# A nanobody against a winged helix-turn-helix regulator

The target, a winged helix-turn-helix transcriptional regulator from Actinomycetota: MADDPGPVFAALADPTRREVVRLLARTPGLTASALAGELPVSRQAIAKHLVLLRDAGLAEAEHAGRETRYRLTPEPLTGAMAWMAEAGGRWDTRLDRLRRRL

The starting nanobody: QVQLQESGGGLVQAGGSLRLSCAASGSEFSLPTMGWYRQAPGKEREQVAGINSKGSTEYADSVKGRFTISRDNDTVYLQMNSLKPEDTAVYYCAANLLDEPPFHDDWDYWGQGTQVTVSS

The site combined a helical face (target R43, Q44, A47, K48, L50, V51 and L52) with strands carrying H63, T68 and Y70 and a loop carrying R66. Binder F29, in CDR1, rested on the helical face, and CDR3 supplied the other starting contacts. Residues are numbered sequentially along each chain, without an antibody numbering scheme.

Every structure and effect on binding here was computed, not measured. Each mutant carried one swap in the binder and was compared with the running best, initially the starting nanobody.

## CDR3 across the helical face and the loop

Summary for H104W: a predicted setback. Binder H104 had rested against target R66, and with tryptophan the nanobody could not be placed reliably. The larger ring may have fitted poorly there.

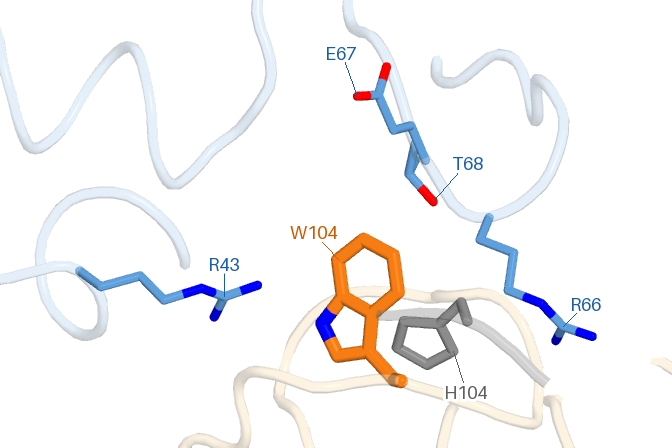
H104W near target R43, R66, E67 and T68, with the old side chain in gray, the new one in orange and target residues in blue. Only one of the repeated predictions is pictured each time, with dashes for its possible hydrogen bonds; some don't hold up in repeat predictions, and the text doesn't count them.

Here is what H104D did: it lowered predicted affinity. An acid might seem a natural partner for target R66, yet no dependable complex emerged. Since both a larger ring and a small acid fared worse, histidine's particular shape may have suited this spot.

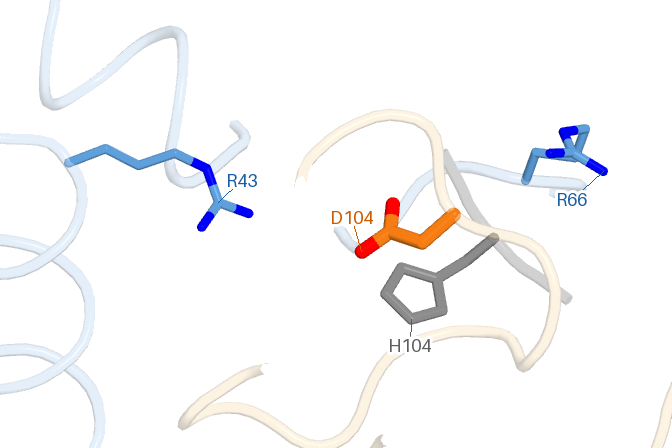
H104D beside target R43 and R66.

The verdict on the D99Q mutant was an equivalent binder, as modelled. Aspartate and glutamine both only grazed target H63, so the charge appeared dispensable in this design.

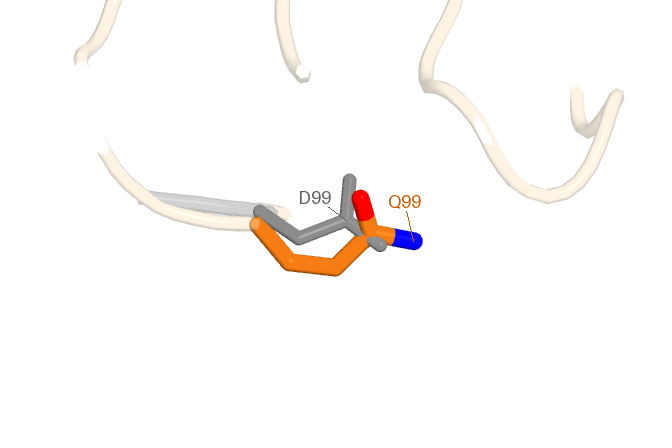
The D99Q swap, with no target residue close enough to be drawn.

On a quick pass, D106G seemed neutral for predicted binding. Binder D106 had hydrogen-bonded to target S33 and formed a salt bridge with R43, while glycine kept only the backbone hydrogen bond to R43. The lost interactions apparently brought little net gain, perhaps because a carboxylate must shed water to make them.

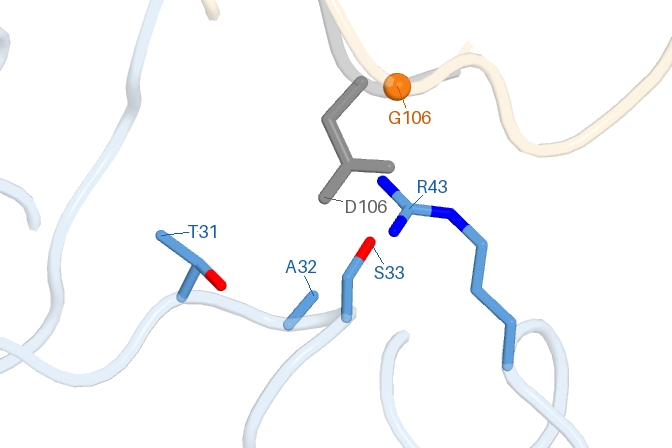
D106G with target T31, A32, S33 and R43.

Summary for L98Q: a neutral change in the prediction. Leucine had nestled against target L50, V51, R54 and Y70. Glutamine stayed against Y70 and hydrogen-bonded to R54, which may have offset the lost hydrophobic contact.

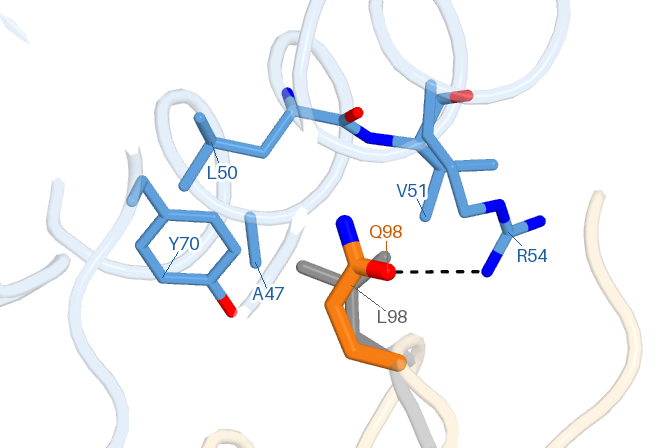
L98Q among target A47, L50, V51, R54 and Y70.

The L98F swap lowered computed affinity. Leucine's fit against the target helix and Y70 gave way to an uncertain placement of the binder. Because flexible glutamine had been tolerated, the rigid ring's bulk was a plausible cause.

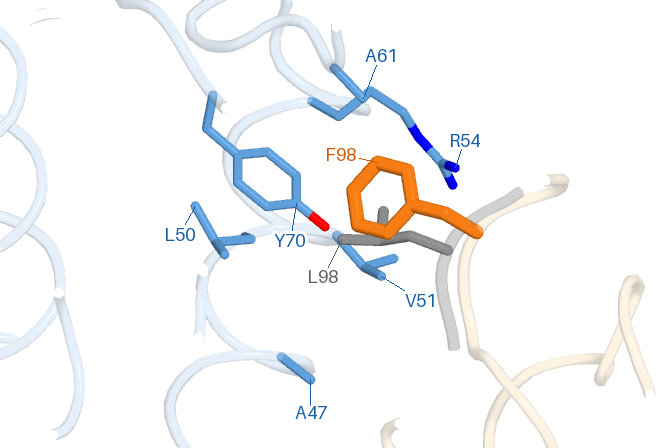
L98F among target A47, L50, V51, R54, A61 and Y70.

For F103L, the predicted verdict was an equivalent binder. Phenylalanine had lain against target R66, whereas leucine merely brushed G65 and R66. The ring's contact therefore seemed to contribute little.

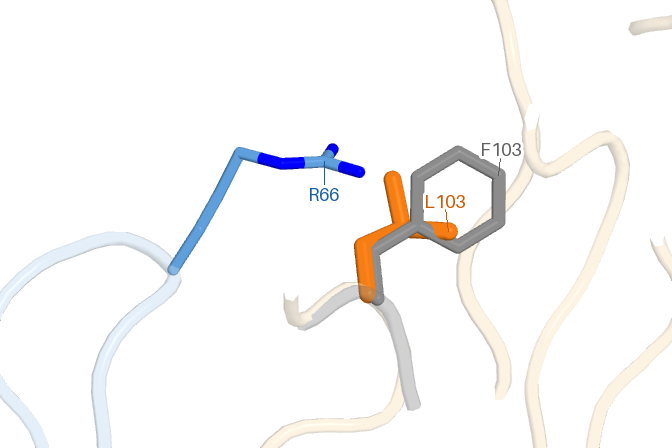
F103L beside target R66.

At a glance, D105F seemed to leave modelled binding unchanged. Binder D105 had held target R66 through a salt bridge and a hydrogen bond between backbones. Phenylalanine gave these up but lay against R66 and E67, perhaps a fair exchange. Binder L98 meanwhile traded contact with target R54 for A47. The starting nanobody remained the running best.

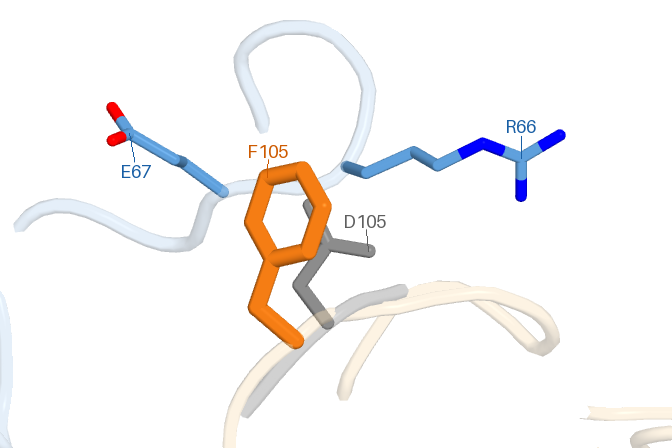
D105F with target R66 and E67.

## CDR3 around target R43 and R66

Summary for D106Y: a predicted improvement, which became the running best. Tyrosine lay against target R43, replacing aspartate's polar bonds to R43 and S33. Elsewhere, binder L98 gained target A47 but left V51 and R54, and binder E100 stopped packing against target T68. An aromatic ring can sit favorably along arginine, and since glycine had been neutral, the gain probably came from adding the ring more than from removing the acid.

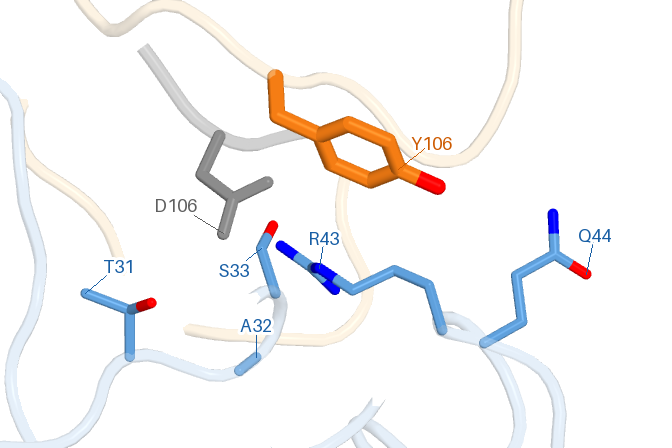
D106Y with target T31, A32, S33, R43 and Q44.

Here is what D105Y did: it sharply lowered predicted affinity. The swap removed the acid that paired with target R66, and no reliable binding arrangement was found. Phenylalanine had been tolerated here earlier, so either the added hydroxyl was unwelcome or the salt bridge mattered more with binder Y106 next door.

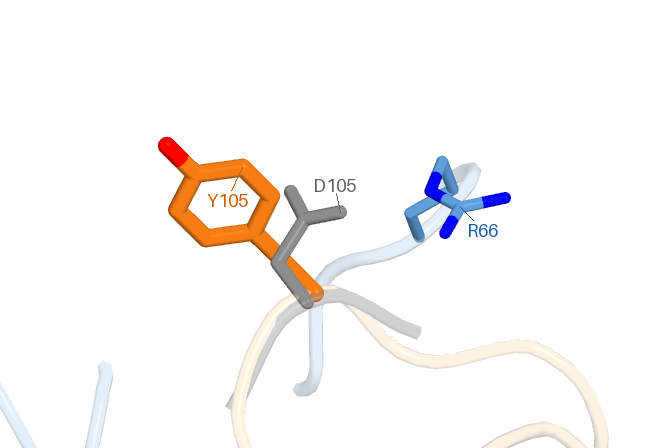
D105Y laid onto the earlier design's pose, beside target R66.

The Y106H mutant was judged an equivalent binder in the prediction, and Y106 stayed. Histidine leaned on target R43 as tyrosine had, supporting the idea that a flat ring suited this position.

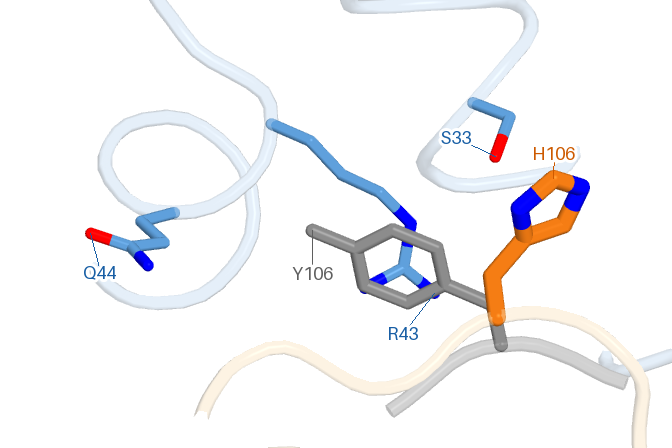
Y106H with target S33, R43 and Q44.

On a quick pass, D99T seemed to hurt predicted binding badly. Binder D99 had only skimmed target H63, T68 and Y70, so its contacts did not explain why the mutant could not be placed with confidence. Unbranched glutamine had been tolerated in the starting design, and threonine's branching near the backbone may have disturbed CDR3.

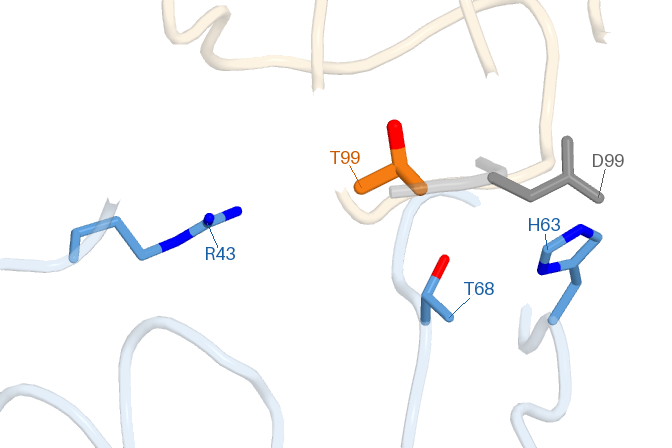
D99T laid onto the earlier design's pose, with target R43, H63 and T68.

Summary for P101E: a computed improvement, carried forward with Y106. Proline had touched target H63, whereas glutamate lay along R66 and formed a salt bridge with it. Binder E58 also paired with target R66, binder D99 gained a backbone hydrogen bond to target T68, and binder Y106 bonded to the backbone of target Q44. Binder D108 lost its salt bridge to target R43. Both the new charge and release from proline's backbone constraint may have helped.

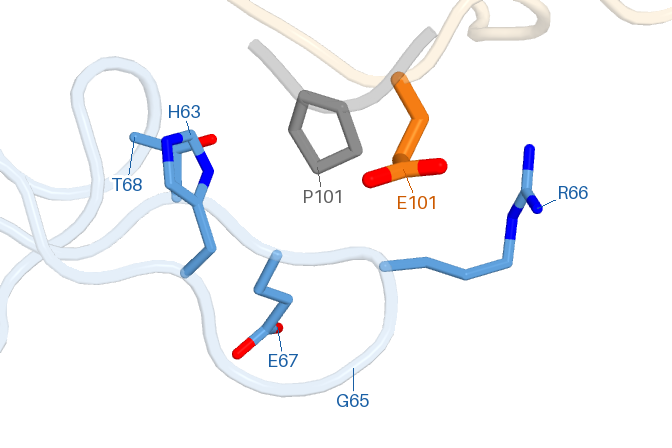
P101E with target H63, G65, R66, E67 and T68.

The Y106D swap, restoring the original residue, greatly lowered expected affinity. Aspartate touched target R43 and regained a hydrogen bond to S33, but the bond to Q44 disappeared and the nanobody shifted. Binder L98, E100 and E101 settled against target V51, T68 and H63, respectively. The E58 salt bridge, D99 backbone bond and E101 packing on target R66 were lost, suggesting that Y106 helped hold the wider arrangement.

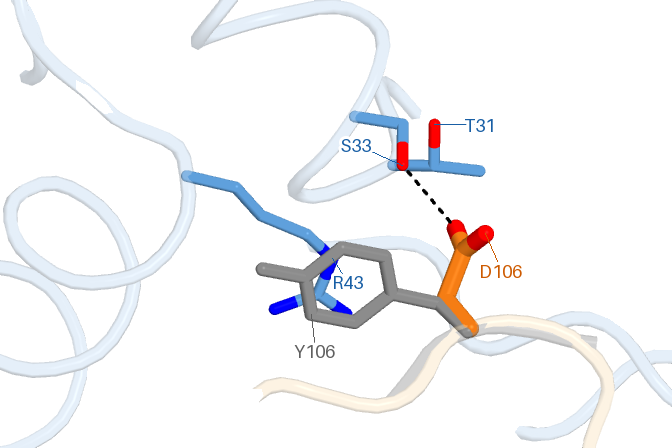
Y106D with the old binder laid onto the new pose, near target T31, S33 and R43.

The verdict on E101R was a severely impaired binder, as modelled. Glutamate's salt bridge to target R66 was no longer possible, and the complex became uncertain. Repulsion between the arginines was a likely reason.

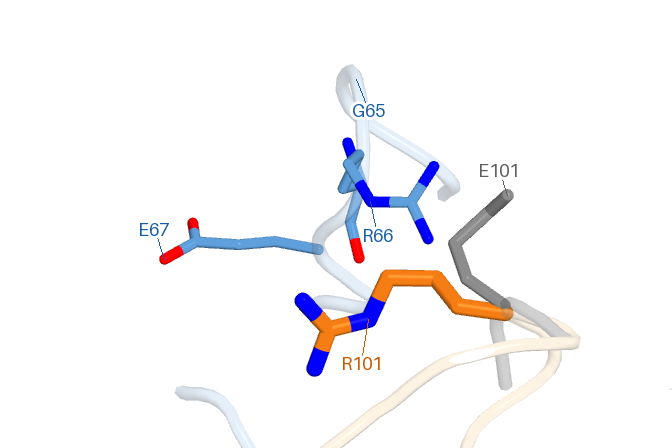
E101R laid onto the earlier design's pose, with target G65, R66 and E67.

## CDR2, CDR1 and the base of CDR3

At a glance, K54R seemed to help predicted binding, and it joined E101 and Y106 in the running best. In CDR2, lysine had made no consistent target contact, whereas arginine lay against target H63, as binder D99 now did too. Arginine's flat guanidinium group may have offered the histidine ring a better surface.

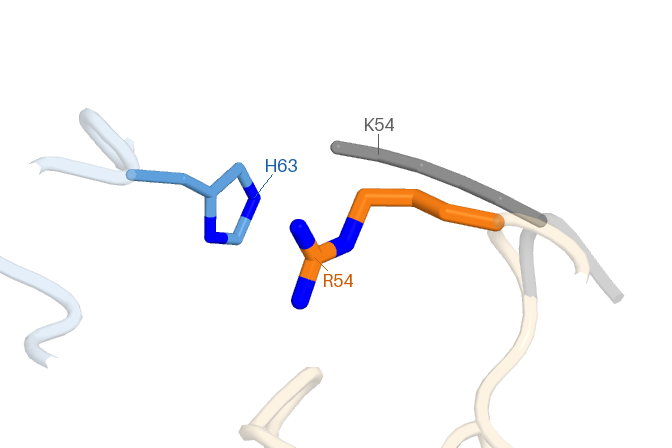
Binder K54R beside target H63.

Summary for L31F: a large predicted setback. Binder L31, in CDR1, had no lasting contact with the target, yet the mutant gave no trustworthy complex. The contacts did not explain this, though the ring might have disturbed the binder's own loops.

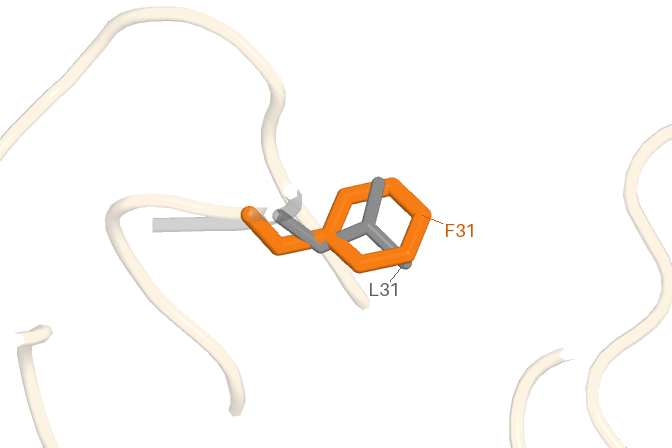
The L31F swap, with no target residue close enough to be drawn.

Here is what L97I did: it lowered computed affinity steeply. Leucine had sat against target A47 and K48, while isoleucine left the binder's placement unresolved. These side chains are isomers, so the position of the branch probably mattered more than hydrophobicity.

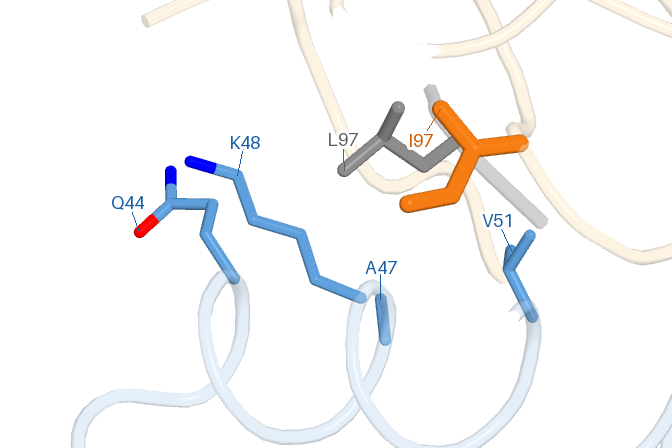
L97I with target Q44, A47, K48 and V51.

For S30K, the predicted verdict was an equivalent binder, and serine stayed. Neither side chain engaged the target consistently, so the added charge apparently found no partner.

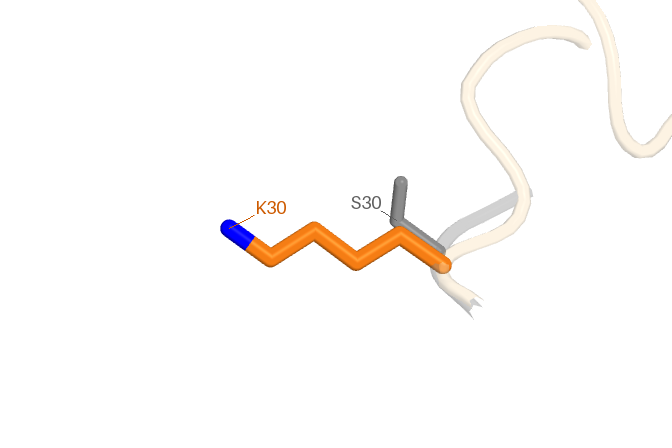
The S30K swap, with no target residue close enough to be drawn.

## The interface as a whole

The overall best design carried K54R, P101E and D106Y: QVQLQESGGGLVQAGGSLRLSCAASGSEFSLPTMGWYRQAPGKEREQVAGINSRGSTEYADSVKGRFTISRDNDTVYLQMNSLKPEDTAVYYCAANLLDEEPFHDYWDYWGQGTQVTVSS

It was predicted to be a far better binder than the start, with moderate confidence in its modelled interface.

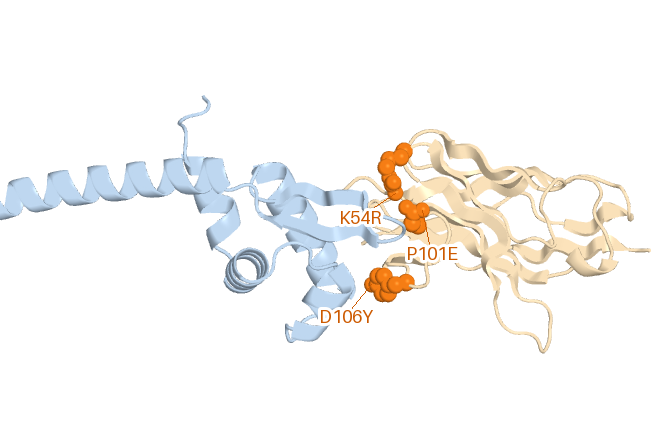
The whole final complex, with the target in pale blue, the binder in pale orange and side chains that differ from the start as orange spheres.

On the target's helical face, the predictions favored a hydrophobic patch of the proper shape. Binder F29, never varied, covered target K48, V51 and L52. Binder position 97 preferred leucine to isoleucine, and position 98 accepted leucine or glutamine. Against target R43, they favored a ring at binder position 106, either tyrosine or histidine. Binder E100 bridged target R43 and T68, and binder D108 and Y109 met target Q44, though none of these binder positions was varied.

At the target's loop and strands, the predictions favored glutamate at binder position 101, joining E58 around target R66, and arginine at binder position 54 against target H63. They disfavored arginine at 101, a return to aspartate at 106, branching near the backbone at 97 and 99, phenylalanine at 31 and 98, tryptophan or aspartate at 104, and tyrosine at 105 alongside Y106.